Q: The target is the ethyl tert-butyl ether degradation protein EthD from Pseudomonadota.

Target sequence: MFIRCAFFQGNVKPGMEDAFNRYIRDNLVPLWTRFPGAQEVRVLRQVESDVADPHFGMVLSVRYPSREAIEIALASEVRMKSKEVSKDMIAMFDGTVFHTVFSADEYALPTD

Starting binder: SPTEEQKREVAREAESHLRTVEKSLARYYKEAREAGVSEEEAAESVRKFYRKAMAVILRIVKRKLKALQ

Modelled complex:
Amino acid sequence: MFIRCAFFQGNVKPGMEDAFNRYIRDNLVPLWTRFPGAQEVRVLRQVESDVADPHFGMVLSVRYPSREAIEIALASEVRMKSKEVSKDMIAMFDGTVFHTVFSADEYALPTD
Amino acid sequence: SPTEEQKREVAREAESHLRTVEKSLARYYKEAREAGVSEEEAAESVRKFYRKAMAVILRIVKRKLKALQ
């Protein structure tokens, strides 16, 4: 399986944390969960790290069955709309955004 | 050169991608109409993005068949 992440390296602007979180919940999550082929959407917040840098104010994680499914999703109407809508979220953020695609293996936990 | 079985597998994958696109665009159309987008405007958007998706699927098919040479 494959996971495409958007890493928001930096910090939400001072005093804008609640507005940032509400904007994501109300305006972006409804779009991100509609990406064609998406199997799981996770919105991650960094709560701690053992290093000072990098700091990730947010990570968007979307799971897909194949890299080809990602290509199709990135050409979709909902993806184009999410880029337009995301401008107001990015305006509340001090930092950079980059994307990484991971191949992922899933392993069962031992049972007793 | 790809075998007939390999060609059929690529075609099945392309059909699966197309069904995913069709479901997504059907949901877009329904939600757009519920939000007050006109029938004509919503249908034009569906046709536009259906064509874009088909272009991506065909590029994927070409790439996979080339890799099987």
């Amino acid at each position: 399986m494959f996971i495409r992440c958007a890493f928001f390296q930096g910090n939400v602007k001072p005093g804008m944390e609640d507005a940032f979180n509400r904007y994501i919940r109300d305006n972006l999550v409804p779009l991100w969960t509609r990406f064609p082929g998406a199997q799981e959407v996770r919105v991650l917040r960094q709560v701690e790290s053992d290093v000072a840098d990098p700091h990730f104010g947010m990570v968007l994680s979307v799971r897909y069955p194949s890299r080809e499914a990602i290509e199709i999703a990135l050409a979709s109407e909902v993806r184009m709309k999410s880029k337009e809508v995301s401008k107001d979220m990015i305006a509340m953020f001090d930092g950079t955004v980059f994307h990484t695609v991971f191949s992922a293996d899933e392993y069962a936990l031992p049972t007793d | 050169s790809p075998t007939e079985e390999q060609k059929r597998e690529v075609a099945r994958e392309a059909e699966s991608h197309l069904r995913t696109v069709e479901k997504s665009l059907a949901r877009y159309y329904k939600e757009a109409r519920e939000a007050g987008v006109s029938e004509e405007e919503a249908a034009e958007s569906v046709r536009k993005f259906y064509r874009k998706a088909m272009a991506v699927i065909l590029r994927i098919v070409k790439r996979k068949l080339k890799a099987l040479q």

A: Every structure and binding effect discussed here is computed rather than measured.

Q: The first mutant has Glu31→Arg and Phe49→Leu. Binder Glu31 forms a salt bridge with target Arg34, and Phe49 rests against target Ser76, Glu77 and Met80. Would the predictions prefer it over the starting baseline?

A: No, the baseline is predicted to bind better. Arg31 puts a positive charge beside target Arg34, and Leu49 keeps only target Glu77. Both repulsion and lost packing could contribute.

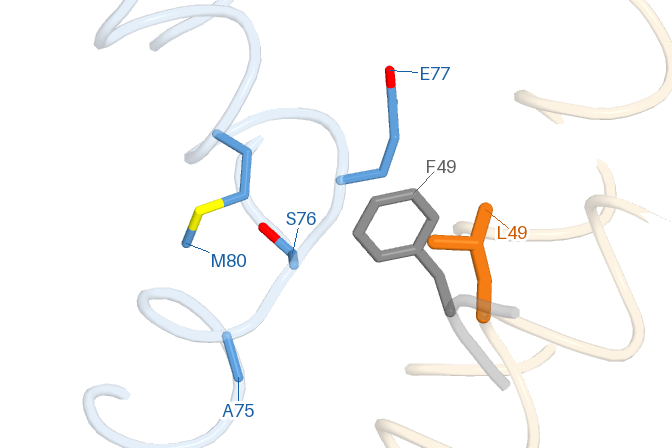
Phe49→Leu is shown with the old side chain gray, the new one orange, and target Ala75, Ser76, Glu77 and Met80 blue. Throughout, dashed lines are the polar contacts of just the one model drawn; the discussion ignores those that don't recur across predictions.

Q: Binder His17 lies against target Glu68 and Ile72, while Glu31 pairs with target Arg34. What affinity change is expected from His17→Leu with Glu31→Asp?

A: A decrease. Leu17 touches only target Glu68, and the shorter Asp31 keeps the salt bridge without the packing. Binder Tyr28 and Ile60 also lose target Glu77 and Ile72, respectively, suggesting a looser fit.

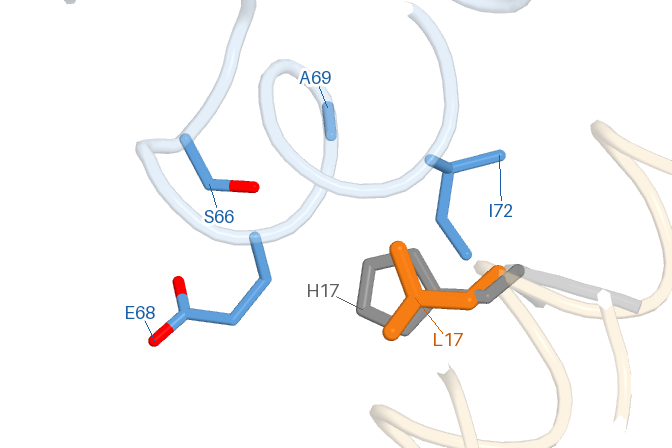
His17→Leu is shown near target Ser66, Glu68, Ala69 and Ile72.

Q: Does Phe49→Lys, replacing the ring against target Ser76, Glu77 and Met80, reduce predicted binding?

A: Yes, sharply, and no reliable bound arrangement emerges. Lysine could in principle pair with target Glu77, but this patch probably suits a broad nonpolar ring better.

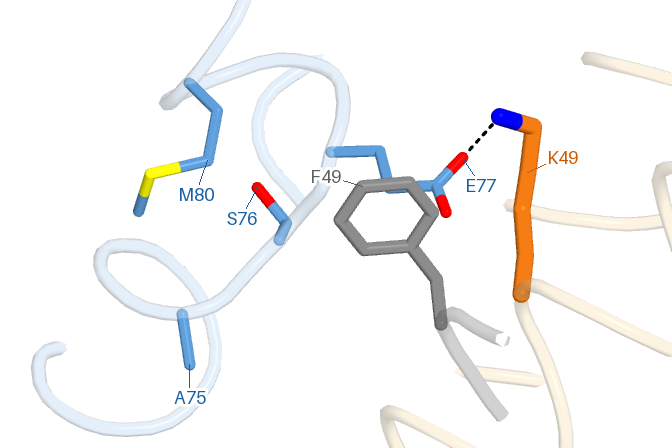
Phe49→Lys is shown near target Ala75, Ser76, Glu77 and Met80.

Q: Binder Tyr28 contacts target Glu77, and Ile57 contacts target Ile72. Do Tyr28→Met and Ile57→Leu leave modelled binding unchanged?

A: No, it goes down. Met28 still reaches target Glu77 and binder His17 gains target Ala69, but Leu57 only grazes target Ile72. Leucine's different branching may fit less snugly, though losing the tyrosine ring could also matter.

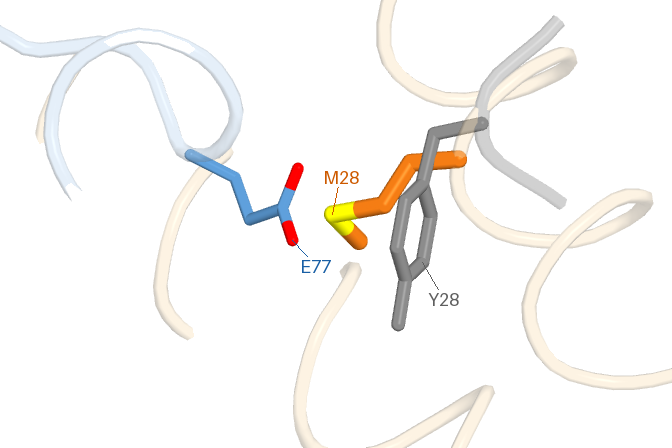
Tyr28→Met is shown beside target Glu77.

Q: Binder Ile60 sits against target Glu68 and Ile72, and Arg63 forms a salt bridge with target Glu71. Would Ile60→Val with Arg63→Ala be preferred over the baseline?

A: No, the baseline is predicted to bind far better. The mutant cannot be placed with confidence. Shortening both residues plausibly strips packing and a charge pair from the binder's second helix.

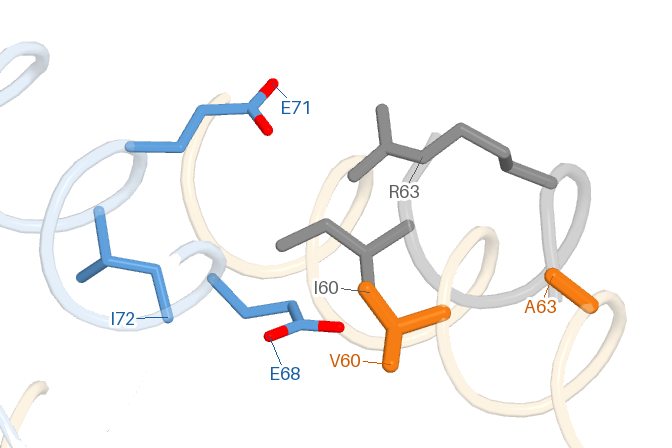
Ile60→Val and Arg63→Ala are shown with target Glu68, Glu71 and Ile72.

Q: On the binder's first helix, Ser24 touches target Pro36 and Arg27 touches target Arg34. What is the expected affinity change for Ser24→Gly with Arg27→Leu?

A: A large decrease. Gly24 makes no lasting contact, and Leu27 only brushes target Arg34. Glycine may also destabilize the helix.

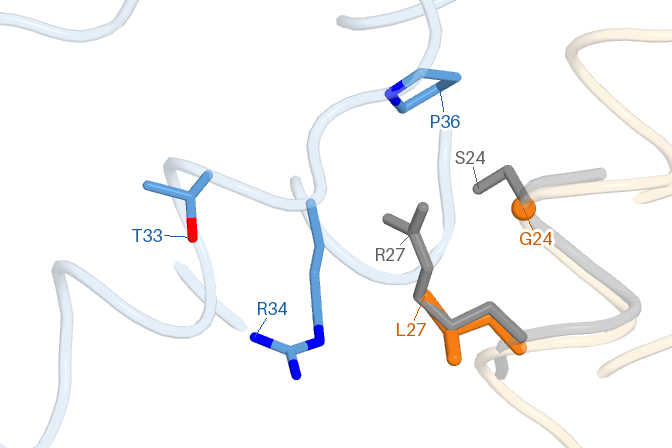
Ser24→Gly and Arg27→Leu are shown with target Thr33, Arg34 and Pro36.

Q: On the second helix, binder Val56 lies against target Glu71 and Ile72. Does Val56→His reduce predicted binding?

A: Yes, greatly, and the mutant's position on the target is uncertain. The polar ring probably overfills a space that suits compact, nonpolar valine.

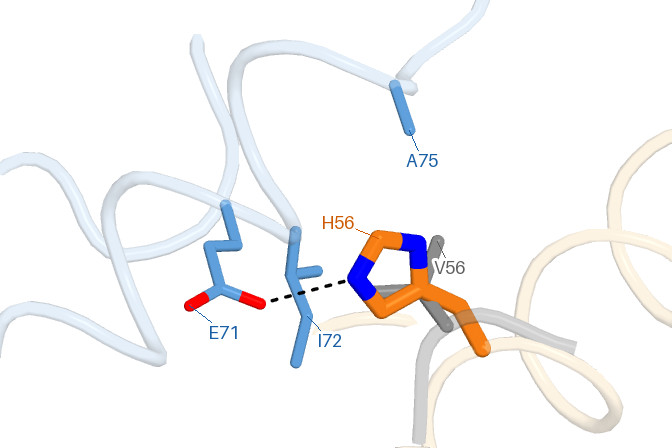
Val56→His is shown near target Glu71, Ile72 and Ala75.

Q: Binder Thr20 rests on target Pro36. Does Thr20→Met leave computed binding unchanged?

A: No, it drops a long way. Met20 skims target Pro36, Gly37 and Pro65 without settling against them. A long, flexible chain seems poorly shaped for these loops.

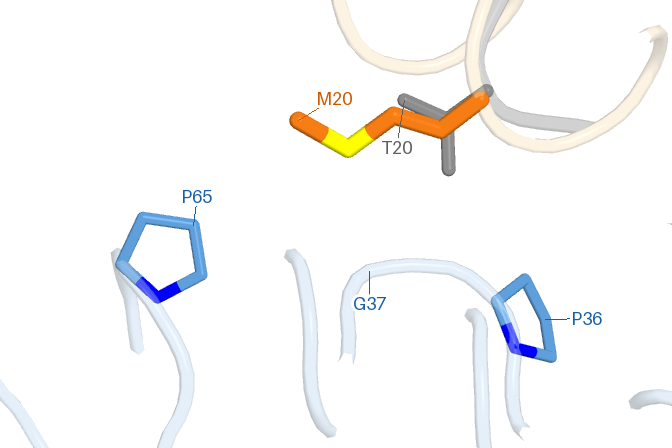
Thr20→Met is shown near target Pro36, Gly37 and Pro65.

Q: Binder His17 contacts target Glu68 and Ile72, and Ser24 contacts target Pro36. Would His17→Leu with Ser24→His be preferred over the baseline?

A: Yes, it is predicted to bind better and becomes the baseline. Leu17 lies against target Glu68, Ala69 and Ile72. His24 keeps target Pro36 and hydrogen-bonds to the backbone of target Arg34. Binder Val21, Phe49 and Lys52 gain contacts, while Arg27, Tyr28 and Ile60 lose some. Since Leu17 also appears in a losing mutant, His24 is a plausible contributor, but neither swap is tested alone.

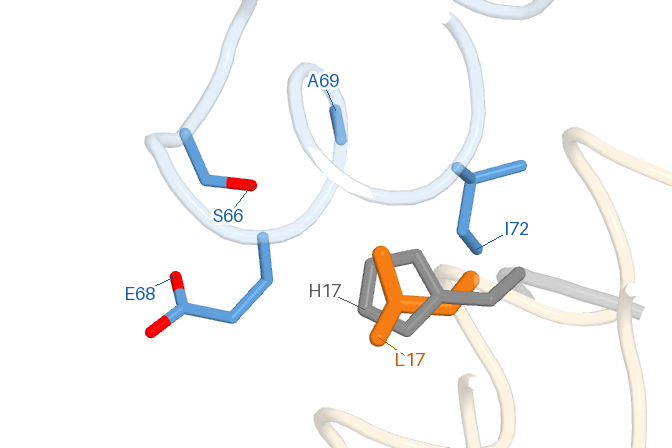
His17→Leu is shown with target Ser66, Glu68, Ala69 and Ile72.

Q: Binder Lys52 now touches target Ala75 and hydrogen-bonds to its backbone. What affinity change is expected from Lys52→Tyr?

A: A large decrease. Tyr52 has no stable contact. Lysine's flexible chain probably delivers a hydrogen-bond donor where the rigid ring cannot.

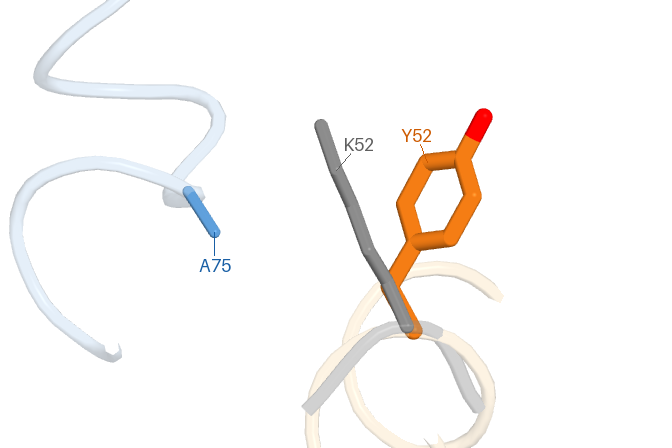
Lys52→Tyr is shown beside target Ala75.

Q: Binder Ile57 meets target Ile72, and Arg63 pairs with target Glu71. Do Ile57→Val and Arg63→Gln reduce modelled binding?

A: Yes, by a wide margin. Val57 hardly reaches target Ile72, and neutral Gln63 loses the salt bridge. Target Glu71 pairs with binder Arg59 instead and loses contact with binder Val56. The replacement bridge apparently cannot cover the losses.

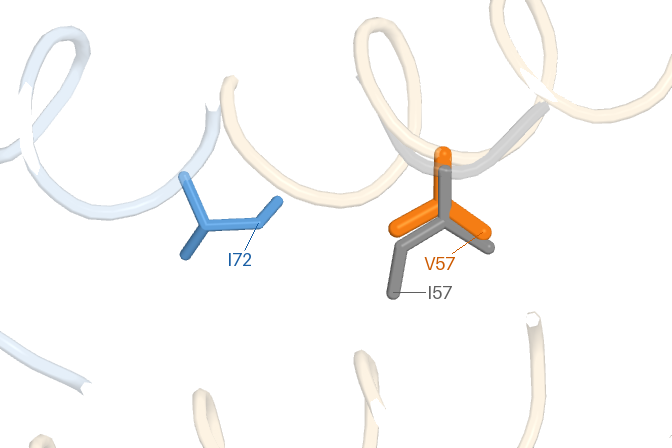
Ile57→Val is shown beside target Ile72.

Q: Binder Arg27 now just brushes target Thr33 and Arg34, while Phe49 lies against target Pro36 and Ser76. Do Arg27→Gln and Phe49→Met leave predicted binding unchanged?

A: No, it goes down. Gln27 holds no steady contact, Met49 rests on target Glu77 instead, and binder Lys52 loses its packing against target Ala75. This fits a preference for the ring at 49, although Gln27 may share the cost.

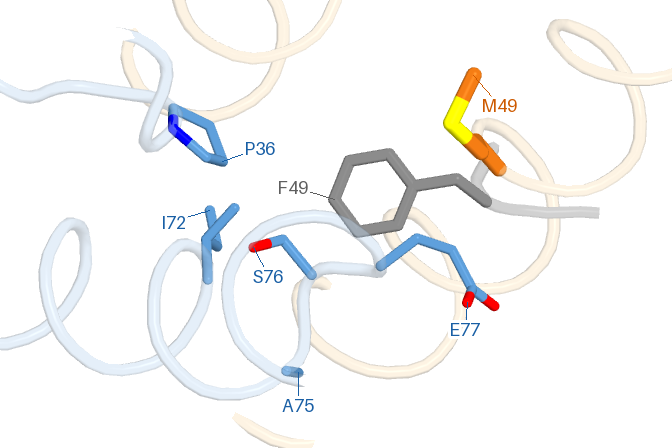
Phe49→Met is shown with target Pro36, Ile72, Ala75, Ser76 and Glu77.

Q: Neither Ala53 nor Leu58 of the binder consistently touches the target. Would Ala53→Gly with Leu58→Ala be preferred over the baseline?

A: No, the two are predicted to bind about equally, so the baseline stays. Gly53 grazes target Ile72, Ala58 remains out of contact, and binder His24 gains target Val78. Neither original side chain seems to contribute much.

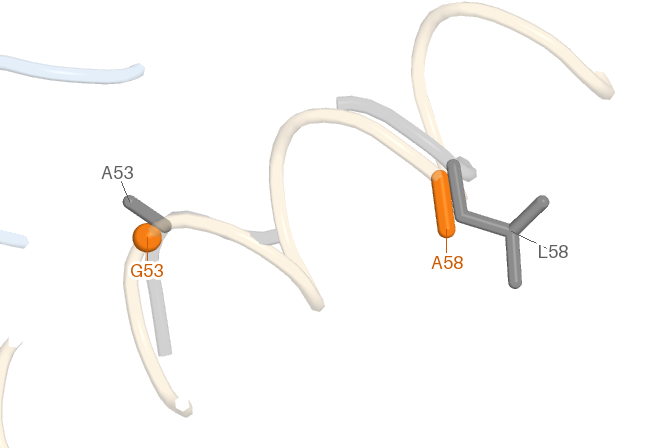
Ala53→Gly and Leu58→Ala are shown with no target residue close enough to draw.

Q: Binder Lys48 lightly touches target Glu77, and Arg63 pairs with target Glu71. What is the expected affinity change for Lys48→His with Arg63→Lys?

A: A decrease. His48 settles against target Glu77, but Lys63 loses the bridge and binder Lys52 loses packing against target Ala75. Positive charge alone may not replace arginine's reach and forked tip.

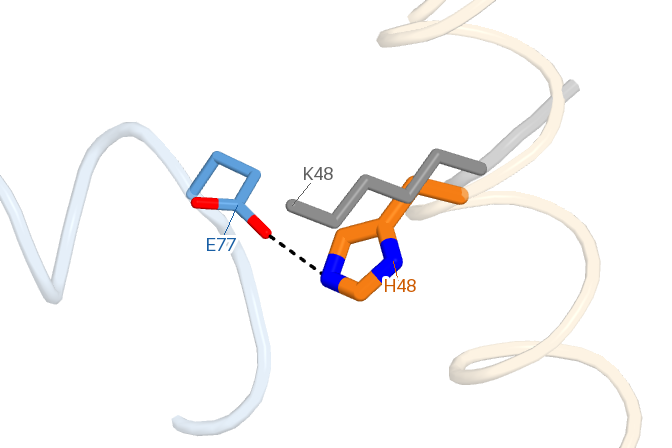
Lys48→His is shown beside target Glu77.

Q: Binder Thr20 now only skims target Pro36 and Gly37. Does Thr20→Ile reduce computed binding?

A: No, it increases it, and Ile20 joins the baseline. It fits closely against both loop residues. Unlike methionine, isoleucine keeps threonine's branching near the backbone, which probably holds its added nonpolar surface against the loop.

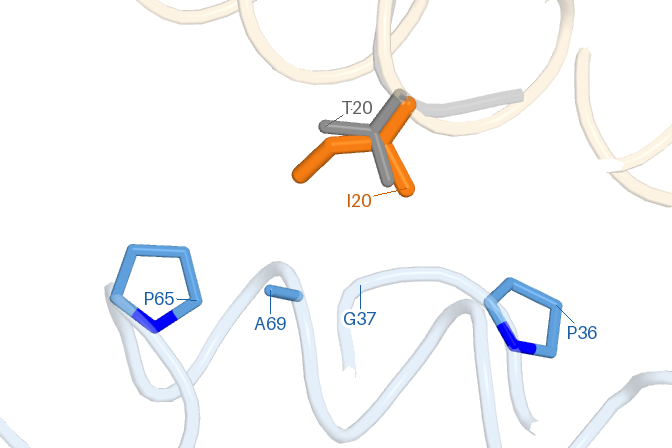
Thr20→Ile is shown near target Pro36, Gly37, Pro65 and Ala69.

Q: Binder His24 bonds to the backbone of target Arg34 and touches target Pro36, while Arg27 grazes target Thr33 and Arg34. Do His24→Leu and Arg27→Glu leave modelled binding unchanged?

A: No, it falls steeply, leaving no dependable picture of the complex. Leucine cannot make histidine's hydrogen bond, which may matter, and any attraction between binder Glu27 and target Arg34 apparently fails to compensate.

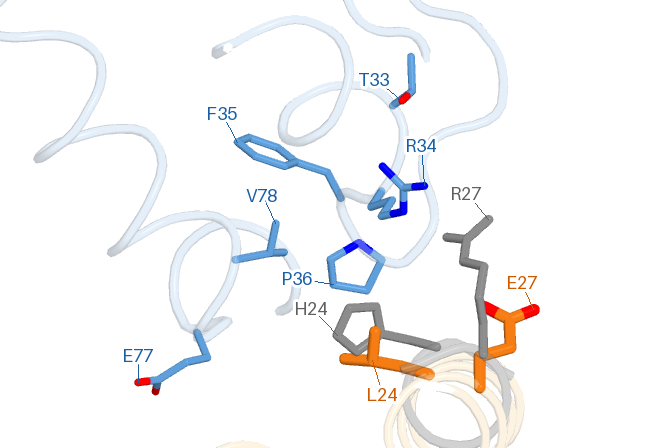
His24→Leu and Arg27→Glu are shown with target Thr33, Arg34, Phe35, Pro36, Glu77 and Val78.

Q: Take that same histidine, along with binder Val56, which sits against target Glu71 and Ile72. Would His24→Ile with Val56→Gly be preferred?

A: No, the baseline is expected to bind far better, and the mutant's placement is uncertain. The swaps plausibly weaken both helices' hold, removing a hydrogen bond from one and nonpolar packing from the other.

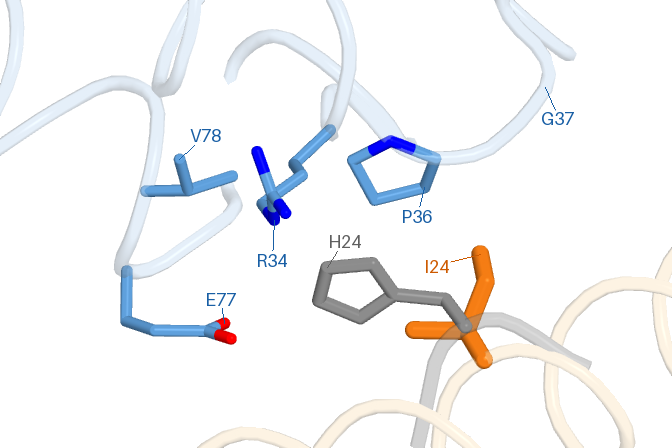
His24→Ile is laid onto the earlier design's pose, near target Arg34, Pro36, Gly37, Glu77 and Val78.

Q: Binder Glu4 has no regular target contact, and Ala53 now grazes target Ile72. What affinity change is expected from Glu4→Pro with Ala53→Leu?

A: An increase, and both swaps enter the baseline. Leu53 reaches target Ala75 and Ser76, and binder His24 gains target Val78. Binder Val21 loses target Ile72, and Phe49 loses target Pro36 and Ser76. Leucine probably fills spare room, though an indirect effect of Pro4, which stays off the target, cannot be excluded.

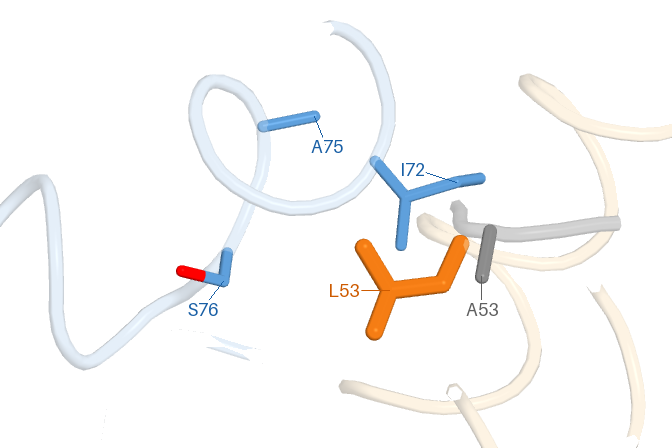
Ala53→Leu is shown near target Ile72, Ala75 and Ser76.

Q: Binder Leu17 touches target Glu68, and Val56 touches target Glu71 and Ile72. Do Leu17→Lys and Val56→Phe reduce predicted binding?

A: Yes, severely, with no trustworthy pose to inspect. Phenylalanine may crowd the target helix, though Lys17 could also contribute.

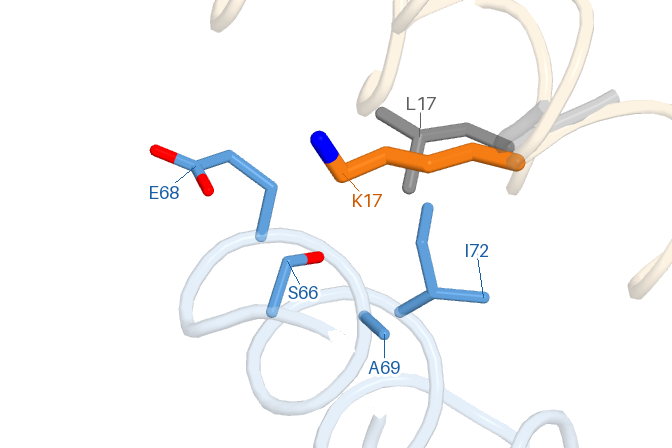
Leu17→Lys is laid onto the earlier design's pose, near target Ser66, Glu68, Ala69 and Ile72.

Q: Which design comes out best overall?

A: The one carrying Glu4→Pro, His17→Leu, Thr20→Ile, Ser24→His and Ala53→Leu. It is predicted to bind far better than the start, with a confidently modelled interface.

Final binder: SPTPEQKREVAREAESLLRIVEKHLARYYKEAREAGVSEEEAAESVRKFYRKLMAVILRIVKRKLKALQ

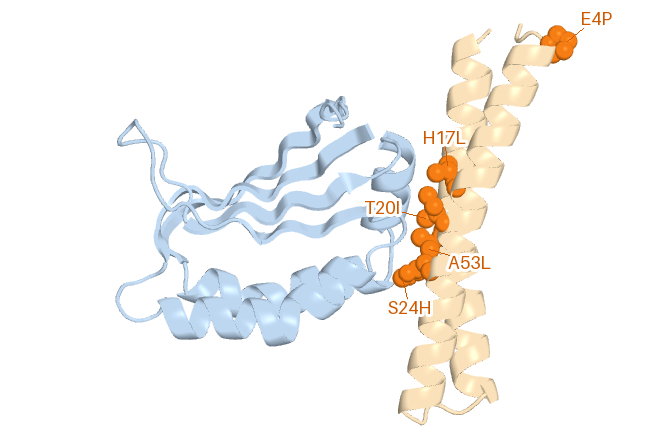
The final complex shows the target pale blue, the binder pale orange, and side chains that differ from the start as orange spheres.

Q: What does this target want from a binder?

A: On the first helix, the predictions favor branched, nonpolar Ile20 against target Pro36 and Gly37, and His24 hydrogen-bonding to target Glu77 and the backbone of target Arg34. Binder Leu17 rests on target Glu68, and acidic Glu31 pairs with target Arg34.

On the second helix, they favor aromatic Phe49 by target Glu77, Lys52 bonding to the backbone of target Ala75, and Leu53 against target Ala75 and Ser76. Branched Val56, Ile57 and Ile60 cover the target helix bearing Glu68, Glu71 and Ile72, while binder Arg63 and Lys64 pair with its glutamates.

They disfavor methionine at 20, lysine at 49, tyrosine at 52 and histidine at 56. Paired swaps also argue, less conclusively, against putting a positive charge at 31, replacing His24 or Arg63, or trimming the branched residues that the second helix presents to the target.